Q: How can a binder cover exposed hydrophobic side chains on helices while accommodating the charged residues around them? That is the problem posed by this site on an HTH hxlR-type domain-containing protein from Streptomycetaceae.

Target: MEVISGKWKVLVLWALRDQARRFGDLRRQVPGVSEKVLIQQLRELEADGIVLRETYDEAPLRVEYSLTEDGLALELALRPLGAWGRGRLPVQASDAS

Starting minibinder, 70 residues: SEKKKELEELLRALKESEKQAKEKIREIKKNSKNGDNKKRAIKLISILEEFIKYFKRQQREVEEELKKLQ

Structure prediction before any mutation:
């Protein structure tokens, strides 16, 4: 559980490095994560002061996630792994299966 | 081989992120000695330490896989 949690947090921080994102957009930026797991990761990151969740008074309600100052500091330390995970290994032998 | 090359790149990224996390901890410790935000610093250091544990575990797994490919 803890190991899986670290993987997702690295990718979430990477996805938020340069802009705030709505939940659906963030999920698309973190391939393979389930909705339930992403919600849990965001709750933990918000509780730790790493992610800021902002609610805009609109209909429907708009919610965006972004990095706090501490979150940016953390993301910078994790950036080498985030960059590798995002951009390097798209397809294994095409059929991998 | 492609798999060996992929694993070597991953290992390099894991080691670099571990190095960066350790450097950040040292930086935070220096700054918190002079500031009022010691509680925030302790929390952030704890989070960085958890990631370092994760990186070290992943490094061991990747190193074991690389040995199988020799």
């Amino acid at each position: 559980m803890e190991v899986i949690s670290g993987k997702w947090k690295v990718l979430v921080l990477w996805a938020l490095r340069d802009q705030a994102r709505r939940f659906g957009d963030l999920r698309r930026q973190v391939p393979g994560v389930s909705e339930k797991v992403l919600i849990q990761q965001l709750r933990e990151l918000e509780a730790d002061g790493i992610v800021l969740r902002e609610t805009y008074d609109e209909a429907p309600l708009r919610v965006e996630y972004s990095l706090t100052e501490d979150g940016l500091a953390l993301e910078l330390a994790l950036r080498p792994l985030g960059a590798w995970g995002r951009g390097r290994l798209p397809v294994q032998a095409s059929d991998a299966s | 081989s492609e798999k060996k090359k992929e694993l070597e790149e991953l290992l390099r990224a894991l080691k670099e992120s571990e190095k960066q996390a350790k450097e950040k901890i040292r930086e935070i410790k220096k700054n918190s000695k002079n500031g009022d935000n010691k509680k925030r610093a302790i929390k952030l250091i704890s989070i960085l330490e958890e990631f370092i544990k994760y990186f070290k575990r992943q490094q061991r797994e990747v190193e074991e896989e690389l040995k199988k490919l020799q």

A: The binder starts with two helices against the site. Helix 1 runs along target A73 to L89, while helix 2 meets target G6 to V10, D48, D70 and nearby leucines. All structures and outcomes here are model predictions, plausible but untested by experiment.

Q: With the starting binder as the reference, what does E50I+Y54W do?

A: It ranks far lower. Binder position 50 sheds a like-charge encounter with target E2 but finds no steady partner. W54 keeps tyrosine's contact with target G6 and loses K7. Either mutation could be responsible.

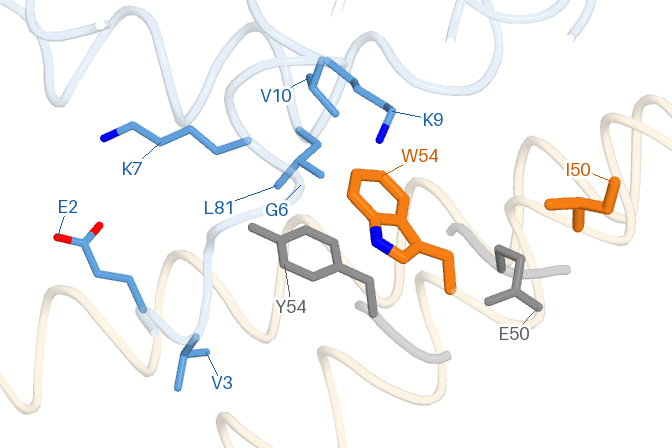
E50I+Y54W near target E2, G6 and K7, with old side chains gray, new ones orange and target residues blue. Throughout, dashed lines are the polar contacts of just the one model drawn; only those that persist from model to model count as bonds in the text.

Q: What about R40N+Y54M?

A: Predicted binding is reduced. Short, neutral N40 only grazes target D70, where arginine formed a salt bridge, and M54 loses target K7. Both losses may matter.

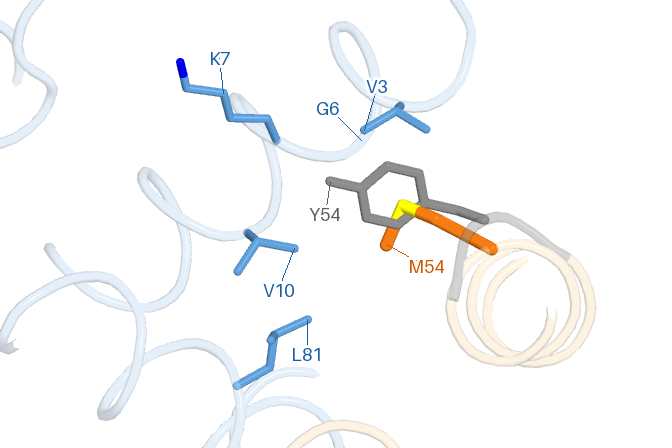
Y54M beside target G6 and K7.

Q: And E9K+F55Y?

A: This scores far below the reference, and the model cannot place the binder reliably. E9 only brushed target W84 and R88, whereas F55 lay against target L78 and L81. A hydroxyl may be costly among those leucines, though the charge reversal could also contribute.

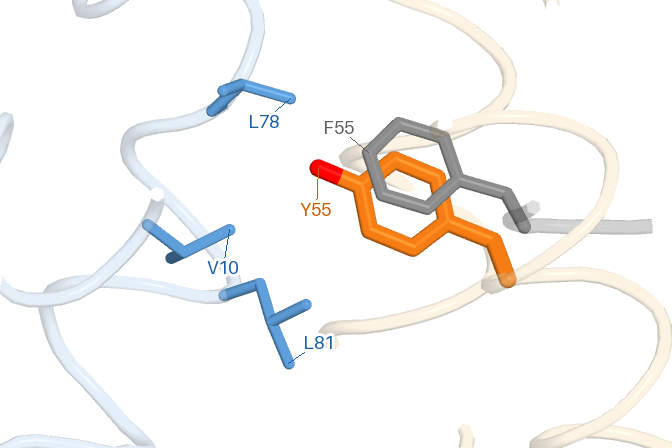
F55Y by target V10, L78 and L81.

Q: How does E6D+L10A+F55H+R57L fare?

A: Predicted affinity falls sharply, leaving no dependable pose. In the reference, E6 meets target L89, L10 meets W84, and F55 meets L78 and L81; R57 has no steady partner. Smaller or more polar replacements plausibly weaken the packing of both helices.

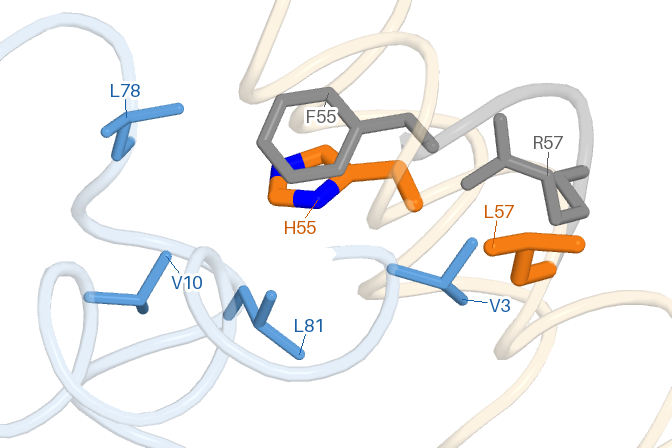
F55H+R57L with target V3, L78 and L81.

Q: What happens with F51M+K56Q?

A: Predicted binding is essentially unchanged. The pose shifts, and M51 keeps target V10 and L78 while trading G6, K9 and L74 for L13. New contacts, including a hydrogen bond from binder S17 to the target A77 backbone, may compensate. Position 56 stays unengaged.

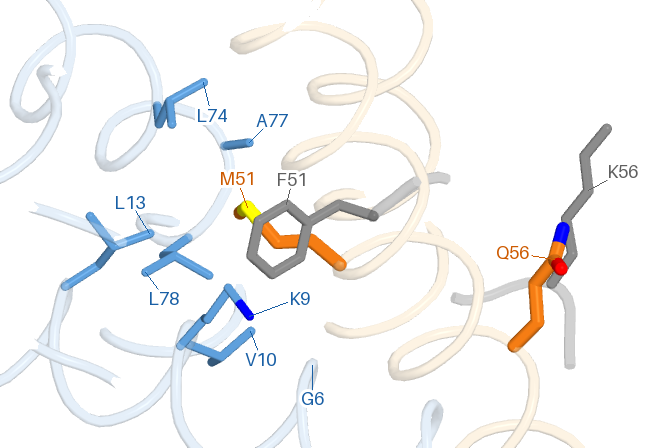
F51M+K56Q, with target V10, L13, L74 and L78.

Q: And K24Q alone?

A: It ranks higher and becomes the reference. Lysine rested on target A73; glutamine lightly touches A73, L76 and A77, and binder S17 gains a hydrogen bond to the A77 backbone. A shorter, neutral side chain may let the helix settle against this nonpolar patch.

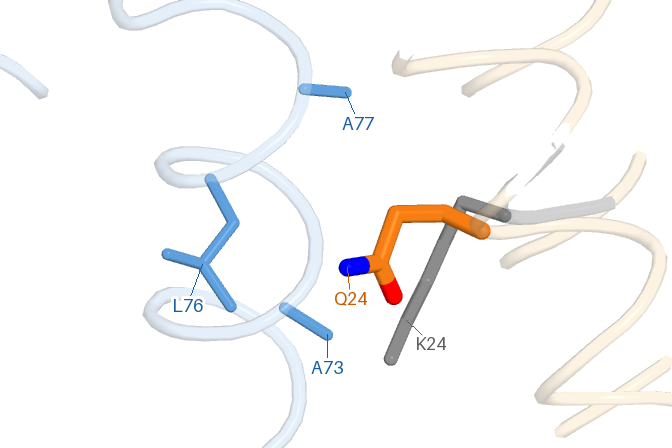
K24Q beside target A73, L76 and A77.

Q: What does E9G do?

A: The ranking hardly moves. Glutamate and glycine both just skim target W84, so this side chain appears dispensable.

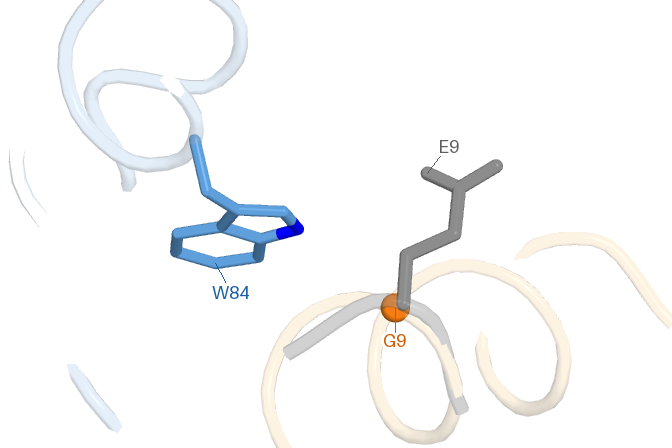
E9G near target W84.

Q: And E50Q?

A: The variant scores level with the reference. A faint contact with target M1 gives way to one with V3, and removing the charge brings no evident benefit.

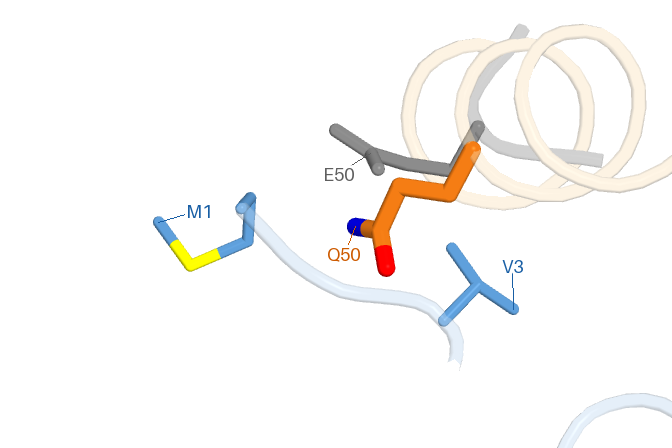
E50Q near target M1 and V3.

Q: What about E9L+L14F+K43F+L44N?

A: Predicted binding is greatly reduced, and the pose is uncertain. Beyond peripheral E9, this alters L14 against target L81, L44 against D70, and K43, which meets D48 and hydrogen-bonds to the A47 backbone. Phenylalanine cannot donate that side-chain bond, but the culprit remains unresolved.

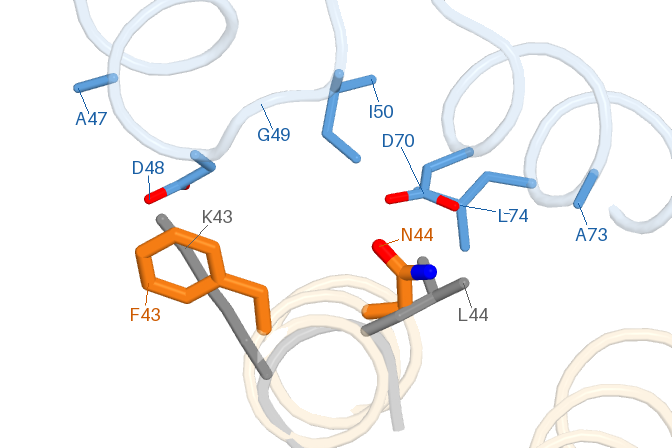
K43F+L44N around target A47, D48 and D70.

Q: What if E9G+E50Q are combined?

A: Predicted affinity holds steady. Q50 now rests against target M1 and G9 still grazes W84, but the reference stays.

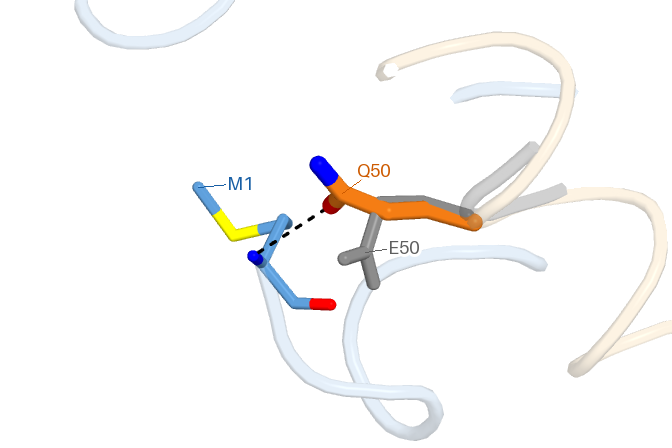
E50Q beside target M1.

Q: How does K53A+R57H compare?

A: It ranks lower. Neither position has a steady target contact before or after, so the contacts leave this unexplained.

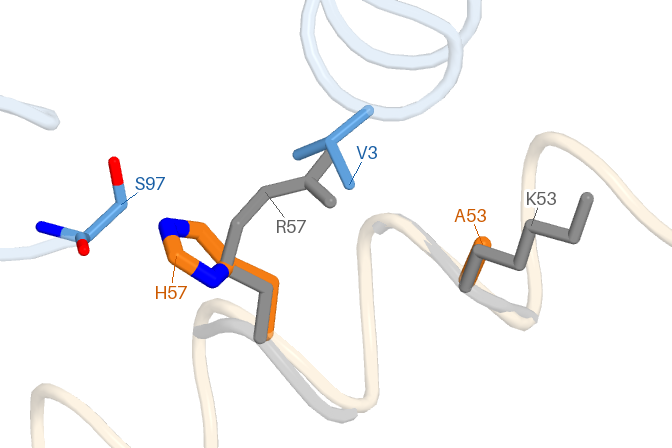
K53A+R57H near target V3 and S97, with the old binder laid onto the new pose.

Q: And L10I+E16K?

A: It scores far below the reference. I10 still meets target W84, K16 still meets P80, and binder E9 packs more closely on W84, but S17 loses its bond to the target A77 backbone. Isoleucine's branching or the reversed charge may disturb how helix 1 sits.

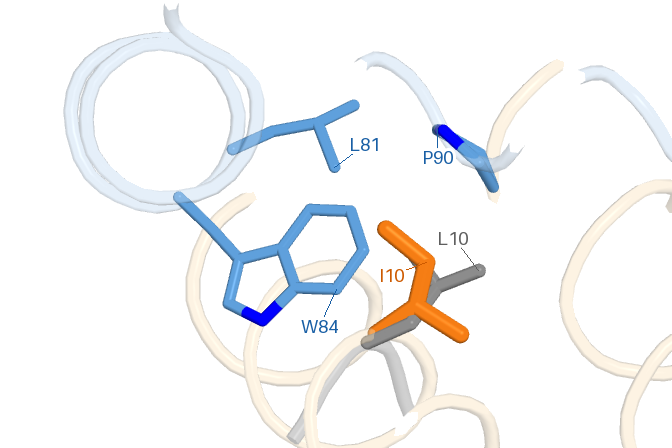
L10I by target L81, W84 and P90.

Q: What comes of E6Q+Q20I+I47L+F51W?

A: Predicted affinity rises, and all four carry forward. Q6 trades a salt bridge with target R88 for packing and a backbone hydrogen bond to W84. I20 extends from target A77 to L76 and P80. W51 adds target G6 and V10 to the reference's K9, L74 and L78, while L47 retains only I50. Some contacts disappear, including binder S17's bond to the target L81 backbone. Broader hydrophobic coverage may explain the gain, but no single mutation can be credited.

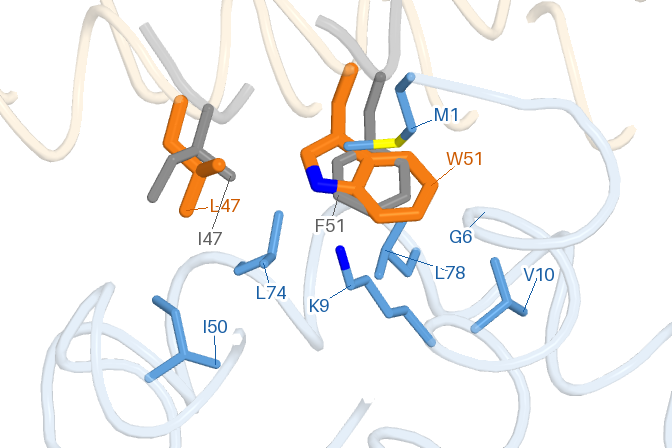
I47L+F51W among target G6, K9, V10, I50, L74 and L78.

Q: Then L47V?

A: Predicted binding is about the same. Valine keeps target I50 and adds D48, suggesting some latitude in aliphatic size here. L47 stays.

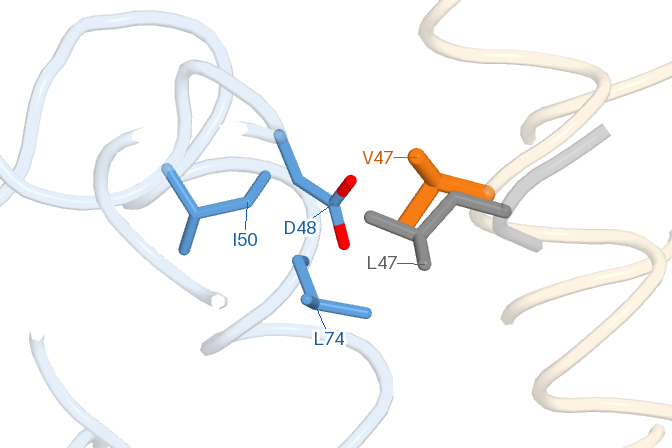
L47V beside target D48 and I50.

Q: What does A13F do?

A: The variant ranks far lower. Alanine fits against target P80 and L81; phenylalanine exchanges L81 for W84, and binder Q6 loses its backbone bond to W84. The ring probably needs more room than this close approach allows.

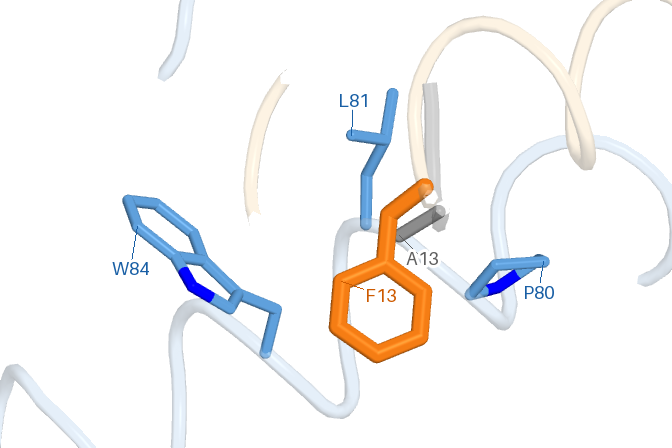
A13F against target P80, L81 and W84.

Q: And E9G+E16I?

A: Predicted binding is improved, making this the reference. G9 still skims target W84, I16 takes over glutamate's contact with P80, and binder Y54 gains a hydrogen bond to the target V3 backbone. E9G made little difference on an earlier reference, so the likelier contributor is isoleucine, a nonpolar match for proline's ring.

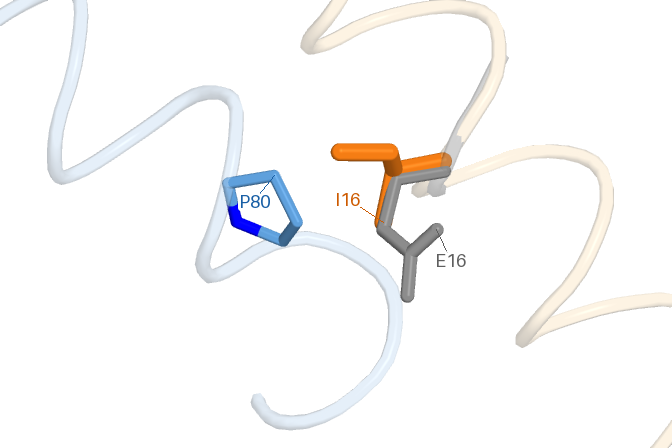
E16I against target P80.

Q: What about L44P?

A: Predicted affinity drops steeply. Proline still touches target D70, but binder R40 loses its salt bridge with target E69, W51 loses G6, and Y54 loses its V3 bond. Proline lacks a backbone NH and probably distorts helix 2.

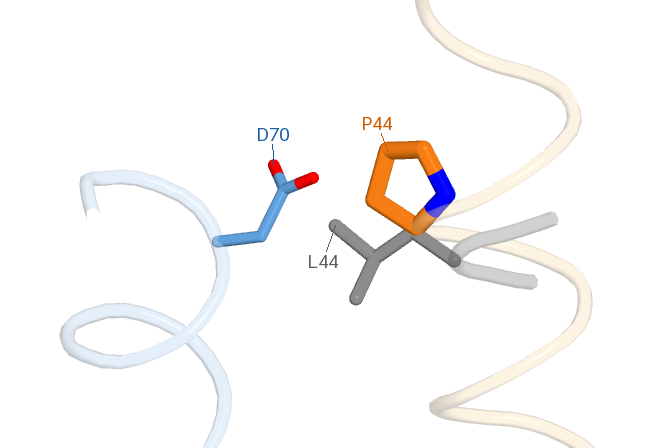
L44P next to target D70.

Q: And K56R?

A: It ranks alongside the reference and is not kept. Neither side chain contacts the target steadily, and the charge is conserved.

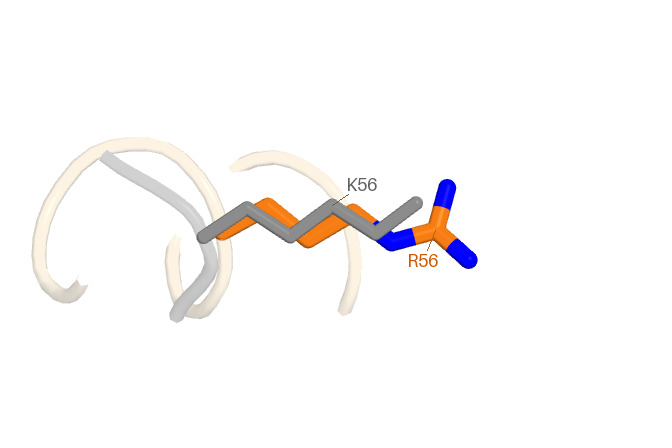
K56R, with no target residue close enough to be drawn.

Q: Which design comes out best overall?

A: The one carrying E6Q+E9G+E16I+Q20I+K24Q+I47L+F51W. It ranks far above the start, with a confidently predicted interface.

Final binder: SEKKKQLEGLLRALKISEKIAKEQIREIKKNSKNGDNKKRAIKLISLLEEWIKYFKRQQREVEEELKKLQ

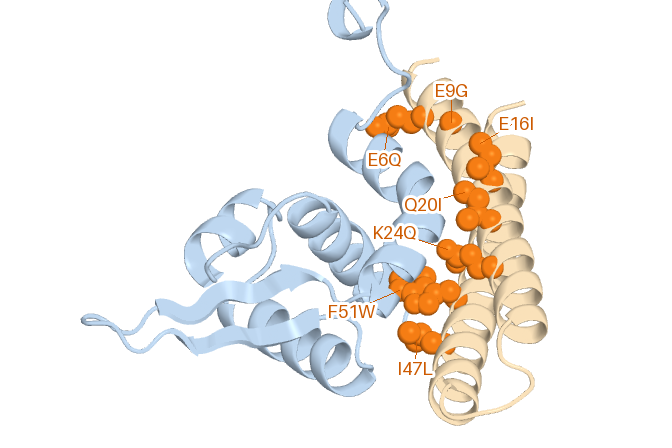
The whole final complex, with the target pale blue, the binder pale orange and side chains that differ from the start as orange spheres.

Q: What does this target want from a binder?

A: The predictions favor a nonpolar face on helix 1: L10 on target W84, L14 on L81, I16 and I20 around P80, and a small residue at 13. Neutral polar residues supply hydrogen bonds, with binder Q6, S17 and Q24 bonding to target W84, A77 and A73.

On helix 2, they favor a large hydrophobic residue at 51, here tryptophan between target V10, L74 and L78, with F55 on L78 and L81 and an aliphatic residue at 47 against I50. Binder Y54 hydrogen-bonds to the backbone of target V3 and K7, R57 bonds to that of M1, and R40 pairs with acidic E69 and D70. Binder positions 9, 50 and 56 tolerate some substitution.

The clearest things to avoid are a bulky ring at binder position 13 and proline at 44. Replacing L10, R40 or Y54, or making 55 more polar, also looks risky, though that evidence comes only from combined mutations.